Editing a minibinder against a PAS domain protein

The target is a PAS domain-containing protein from Pelotomaculum.

Target sequence: MDRAVLISILESITHPIVFVDNQHIIRYVNKAAKEKYGKKGHLNLVGTSILQYHNDRSRKIILDTYEMLENSGEDEKLLVIKSAGQKILMRAVRDASGKLIGYYERFEP

Starting minibinder: MLTEKEAKKYLAIIQDLLAEAYKKAKTEKDREAYAKELFKFLDWVKKNSGKEVKLDIRVLRYNIEAFRDNDTDFLGQ

Co-folded model of the target and the binder:
Amino acid sequence: MDRAVLISILESITHPIVFVDNQHIIRYVNKAAKEKYGKKGHLNLVGTSILQYHNDRSRKIILDTYEMLENSGEDEKLLVIKSAGQKILMRAVRDASGKLIGYYERFEP
Amino acid sequence: MLTEKEAKKYLAIIQDLLAEAYKKAKTEKDREAYAKELFKFLDWVKKNSGKEVKLDIRVLRYNIEAFRDNDTDFLGQ
């Protein structure tokens, strides 16, 4: 499967995908993410730190949760409980050897 | 002393209670009252748990604080 097809699949997914590397730099955003964050005035996301878009409390949670995923080998951990009971989790992205290469946010209803 | 399994079950209950508190709280006083009870429950779990659940407790504490403070910027809310 070539890279262009894989990217097209990610672009077709209707929920926001923001992939962040181990230095907390945004490396990929899909169409849904561009639309969501464009409405908030956040443009040109790729190459910027995810941390600059979050308050102090959020930055602490992101960094603490990332460290836990890195140390534990777990696939995901809770980040936040929103109003209406929705949960946001940090989901680890690992290569074929199991090495952590970054993360993204996953939403549960 | 709670086992890891028991502690995590209680933390899941606190998560559900926080979600319910979001639905029910209408005023700053409501948020403070719900948060006070949630902190008491969380502190009880912390006191009776080993360090293996420490991060989960810390994350949930931040979440209860954000609720109490009506933090509208908390993780992109």

All structures here are computed models of the two proteins together, and every binding outcome is a prediction from them, not a measurement.

The first variant combines E65A and A66E in the binder's third helix, where E65 grazes the target's R57 and A66 rests against it. The pair is predicted to impair binding. The model cannot place this variant with confidence, so there are no reliable new contacts to read, and neither edit can be blamed alone. The starting design remains the reference, the best design so far.

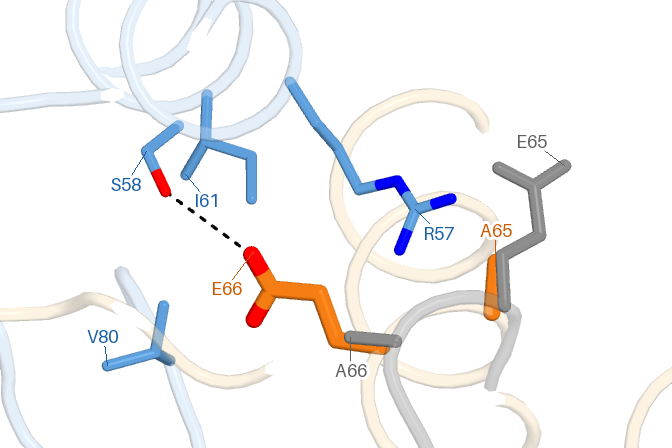
E65A and A66E near target R57, S58, I61 and V80, with old side chains in gray, new ones in orange and target residues in blue. Dashes in these pictures mark polar contacts in a single prediction; only those that persist from model to model count as bonds in the text.

L55W enlarges a leucine in the same helix that lies against target D64 and M68. Predicted binding is about the same. The tryptophan keeps M68 and reaches the target's E67 and N71, which suggests there is room here but little reward for filling it.

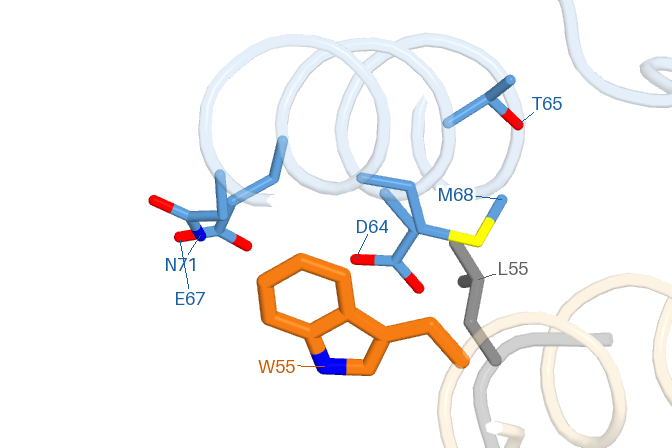
L55W beside target D64, E67, M68 and N71.

D73Q changes a residue in the binder's tail loop that only brushes target N55 and S58. The variant scores level with the reference. Glutamine makes fuller contact with N55, while elsewhere the salt bridge from binder D56 to target K77 gives way to one from binder R58 to target E67. The shifts may roughly cancel.

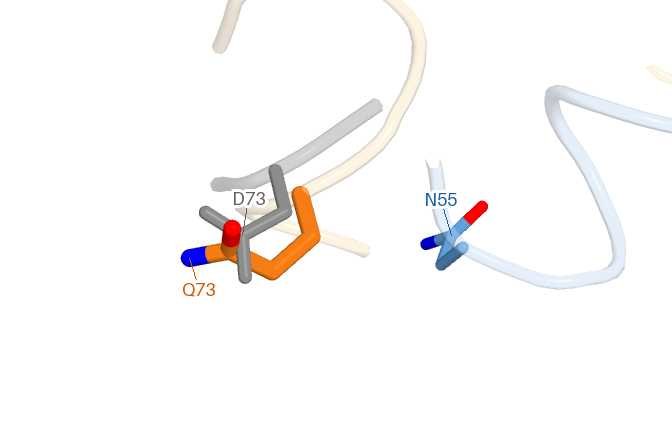
D73Q next to target N55.

Also in the tail, D71W replaces an aspartate that hydrogen-bonds to target N55 and forms a salt bridge with R57. This variant is expected to be a weaker binder. Tryptophan leans on R57 but makes neither polar interaction, so the site probably values a negative charge and a hydrogen-bond acceptor over bulk.

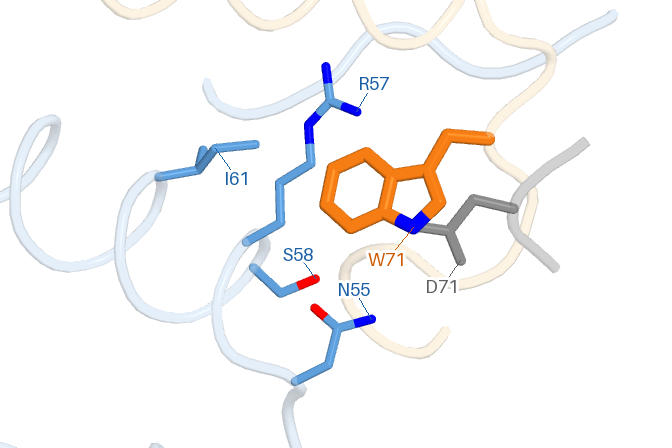
D71W among target N55, R57, S58 and I61.

In the binder's first helix, Y22L swaps out a tyrosine resting on target K82 and S83. The prediction hardly moves. Leucine holds both contacts and adds I81, so a nonaromatic side chain seems able to cover this stretch of strand.

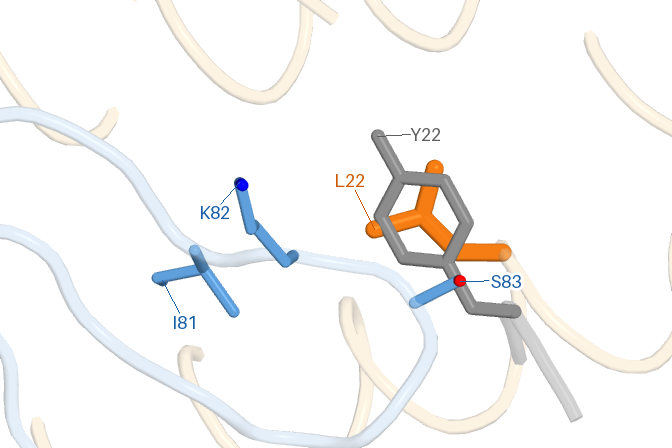
Y22L against target I81, K82 and S83.

N63E alters a third-helix asparagine that hydrogen-bonds to the backbone of target L79 and I81 and touches V80. In silico, it performs on a par with the reference. Glutamate loses those bonds and only skims target I61, L78, L79 and V80. New contacts from binder V59 to target I61 and D64 may compensate, or the bonds may matter less than they appear to.

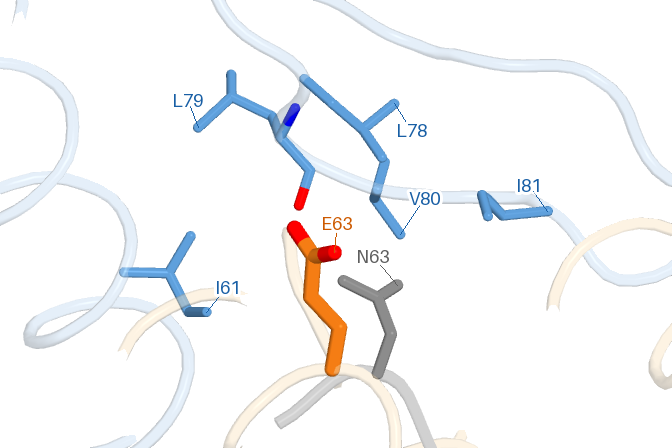
N63E near target I61 and the strand from L78 to I81.

Y22F and L60F come together, changing the tyrosine on target K82 and S83 and a leucine that just reaches I81. Expected binding is essentially unchanged. F22 keeps the tyrosine's contacts, and F60 meets target L78. As with Y22L, the tyrosine hydroxyl looks dispensable.

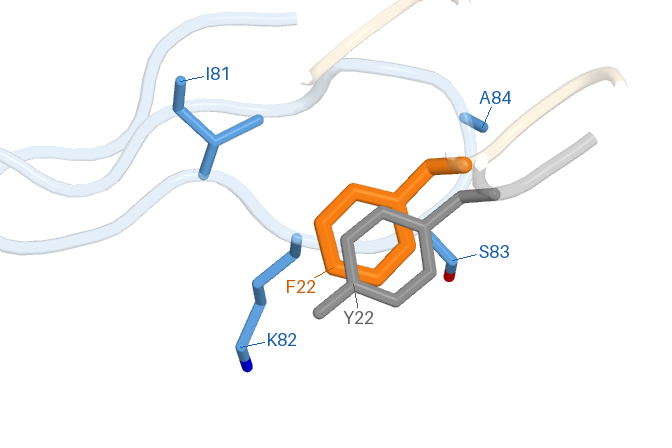
Y22F beside target I81, K82, S83 and A84.

L55N puts a polar side chain in place of the leucine on target D64 and M68. It is predicted neither to improve nor to impair binding. Asparagine retains only M68. Since leucine, tryptophan and asparagine all fare alike, this position appears to be permissive.

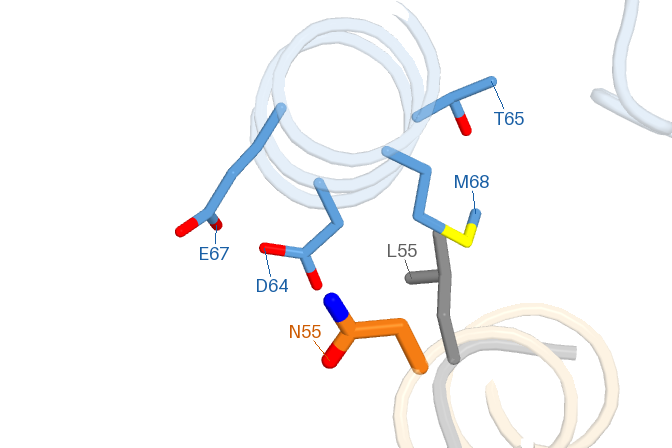
L55N near target D64, T65, E67 and M68.

Y62E replaces a third-helix tyrosine lying across target R57, K60 and I61. The result is a predicted tie. Glutamate stays against K60 and I61 and forms a salt bridge with K60, but it also sits near the target's negative D64. Attraction and repulsion plausibly offset each other.

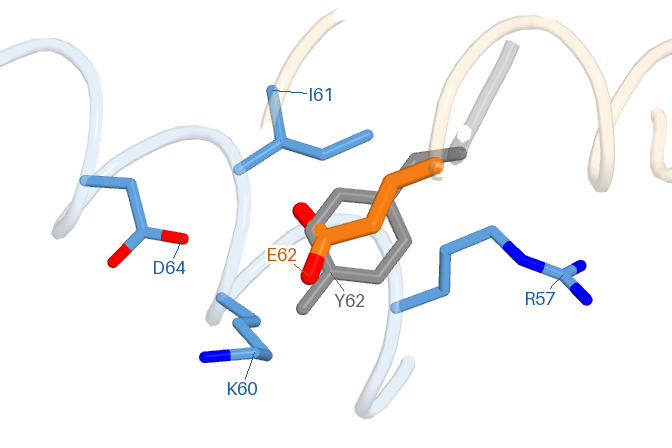
Y62E among target R57, K60, I61 and D64.

K23M changes a first-helix lysine at the fringe of target A84. Computed binding stays about where it was. Methionine makes the same glancing contact, probably too little for its greater hydrophobicity to count.

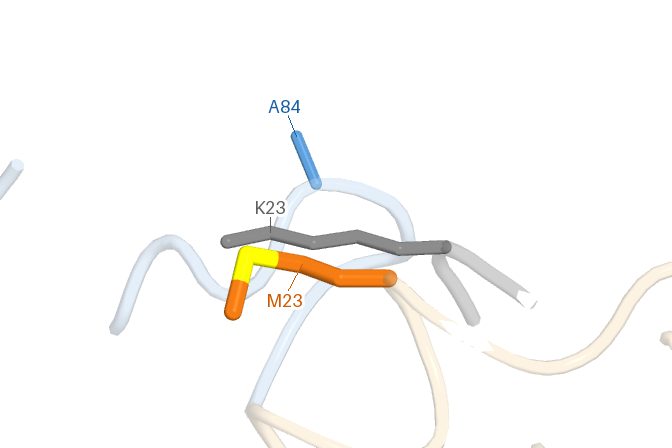
K23M near target A84.

N63F returns to the asparagine that bonds to the backbone of target L79 and I81. This variant is expected to be a far weaker binder, and the model finds no convincing way to dock it. Glutamate gave up the same bonds without penalty, so the likelier trouble is fitting a large, rigid ring against the strand.

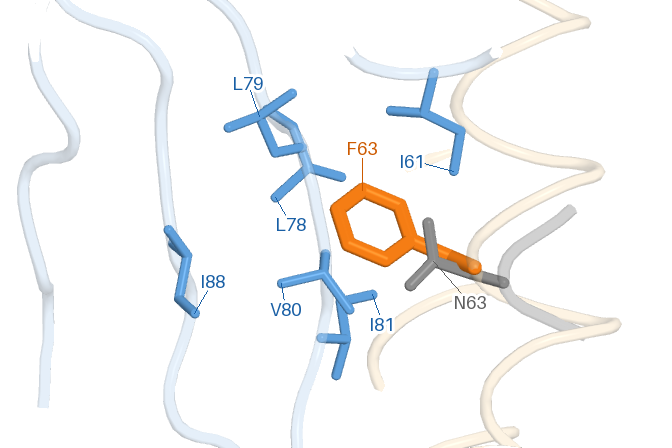
N63F laid onto the earlier design's pose, with target I61, L78 to I81 and I88.

V59W enlarges a third-helix valine in light contact with target I61, T65, L78 and L79. It underperforms in silico. Tryptophan presses against I61 and L78, while binder L55 loses target M68. The ring may be too big for this spot between the target's helix and strand, though the contacts do not settle the matter.

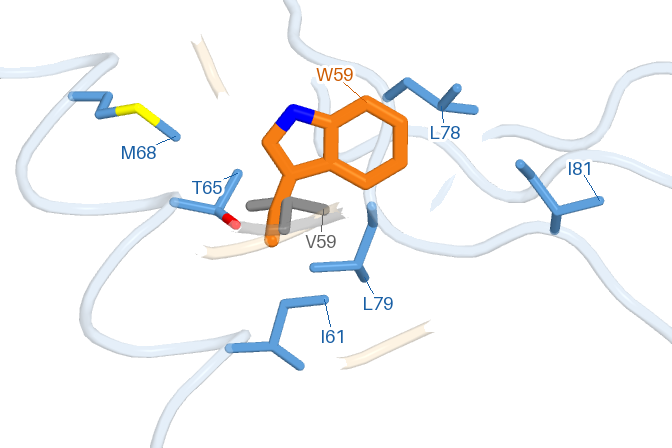
V59W among target I61, T65, M68, L78, L79 and I81.

The next variant pairs A66G with L75F. A66 sits against target R57, while L75, in the tail, nestles among target S58, I62, L79 and V80 and hydrogen-bonds to S58 through its backbone. Together the edits are predicted to improve binding, and this becomes the reference. Glycine has little contact with R57. Phenylalanine keeps the leucine's interactions and adds target H54 and I61. Better filling of this largely hydrophobic pocket is a plausible reason, but neither edit is tested alone.

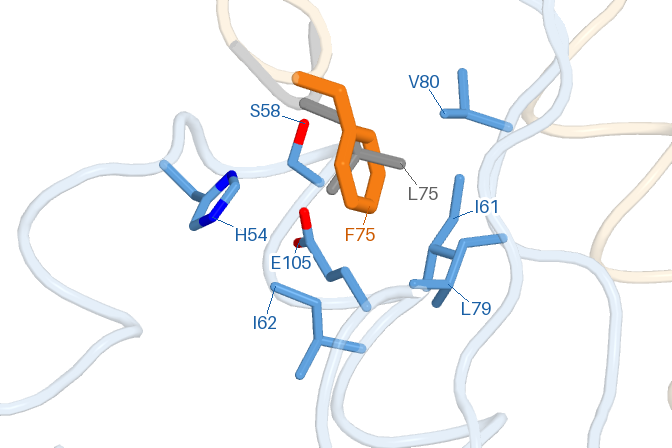
L75F surrounded by target H54, S58, I61, I62, L79, V80 and E105.

On that background, F74D replaces the neighboring phenylalanine, which now lies against target R57, S58, I61 and V80. The variant outperforms the reference in silico and takes its place. Aspartate leaves that patch and forms a salt bridge with target K40. The first helix shifts too, with binder A19 meeting target G85, K23 meeting A84, and Y22 hydrogen-bonding to the I81 backbone. The benefit could come from the charge pair, the new seating or both.

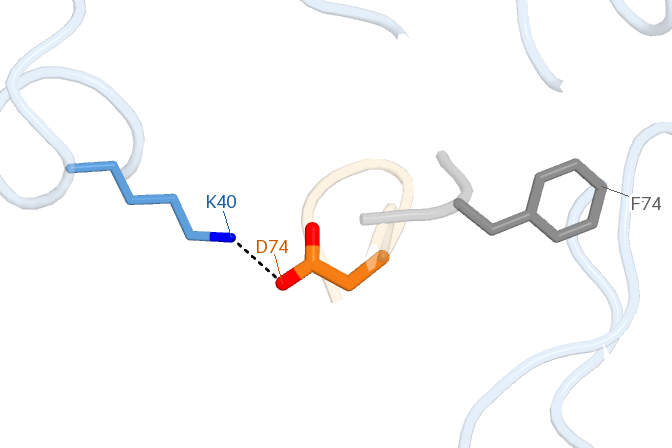
F74D near target K40, with the old binder laid onto the new pose.

N63I tries a branched hydrophobic residue in place of the asparagine bonded to the backbone of target L79 and I81. It scores about even with the reference. Isoleucine cannot make those bonds but fits against target I61, L78 and L79. Taken with glutamate and phenylalanine, this suggests that size and shape matter more here than polarity.

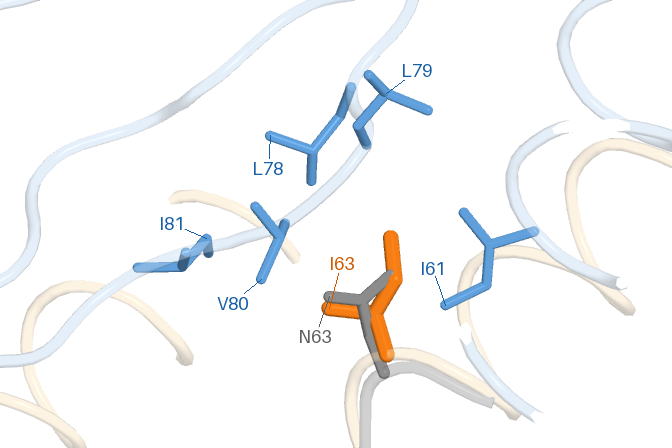
N63I against target I61 and L78 to I81.

A19I enlarges the first-helix alanine that sits on target G85. It is predicted to impair binding severely. Isoleucine still touches G85, but binder K23 loses target A84, and the tail loses hydrogen bonds from D73 to target K82 and from Q77 to the S83 backbone. A glycine lets a helix approach closely, and the larger side chain likely disrupts that fit.

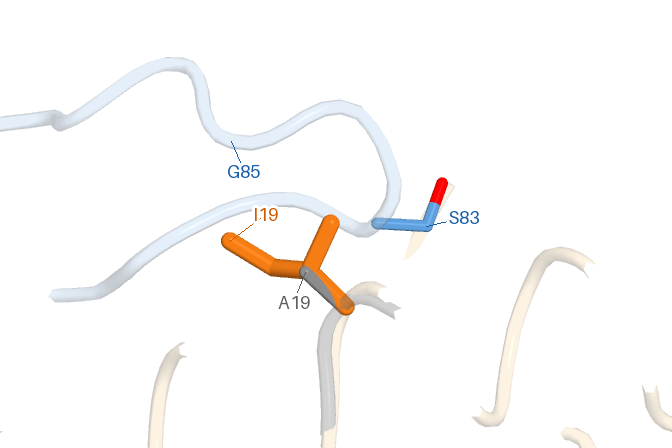
A19I near target S83 and G85, with the old binder laid onto the new pose.

D56E lengthens a third-helix aspartate that touches target M68 and forms a salt bridge with K77. The variant is expected to be a stronger binder and becomes the reference. Glutamate keeps the bridge and lets go of M68. Elsewhere, binder K8 pairs with target E74 and binder F75 reaches K82, while binder Q77 loses its contacts with S83 and Q86. The extra length may let the charges pair while the rest of the binder settles more favorably.

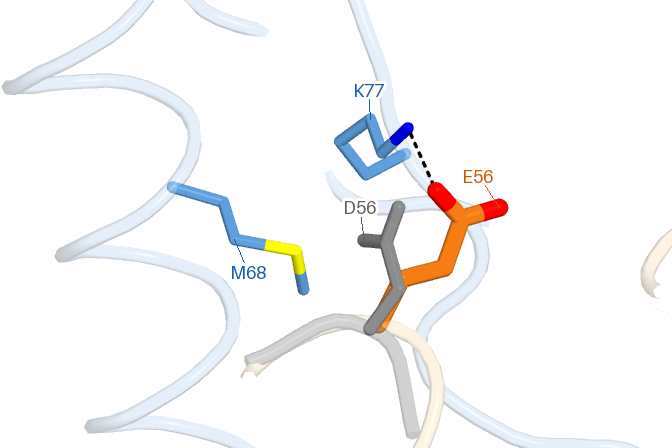
D56E beside target M68 and K77.

The best design overall carries D56E, A66G, F74D and L75F. It is predicted to bind far better than the starting design, and its interface is modeled with confidence.

Final sequence: MLTEKEAKKYLAIIQDLLAEAYKKAKTEKDREAYAKELFKFLDWVKKNSGKEVKLEIRVLRYNIEGFRDNDTDDFGQ

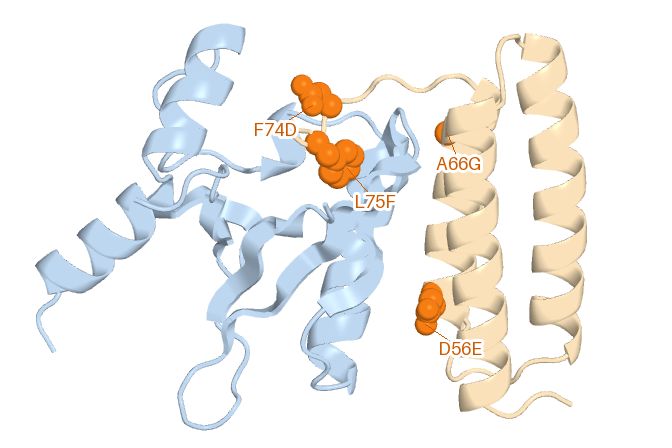
The final complex, with the target in pale blue, the binder in pale orange and side chains that differ from the start as orange spheres.

For this target, the predictions favor a hydrophobic anchor with acidic residues around it. Binder position 75 fills the pocket formed by target H54, S58, I62, L79 and V80, and phenylalanine suits it, at least alongside G66. The favored acids face the target's basic side chains: aspartate at binder 71 toward R57, aspartate at 74 toward K40, and glutamate at 56 toward K77. Binder D69 and D16 add modeled salt bridges to target R57 and K87, though neither is tested.

Along the target's strand from L78 to I81, the models favor modest side chains, with valine at binder 59 and asparagine, glutamate or isoleucine at 63. Binder 19 does better as alanine against target G85. Positions 22, 23, 55, 62 and 73 tolerate the substitutions tried, with no predicted gain. The changes to avoid are large rings at 59 and 63, extra bulk at 19, trading the acid at 71 for an aromatic, and combining E65A with A66E.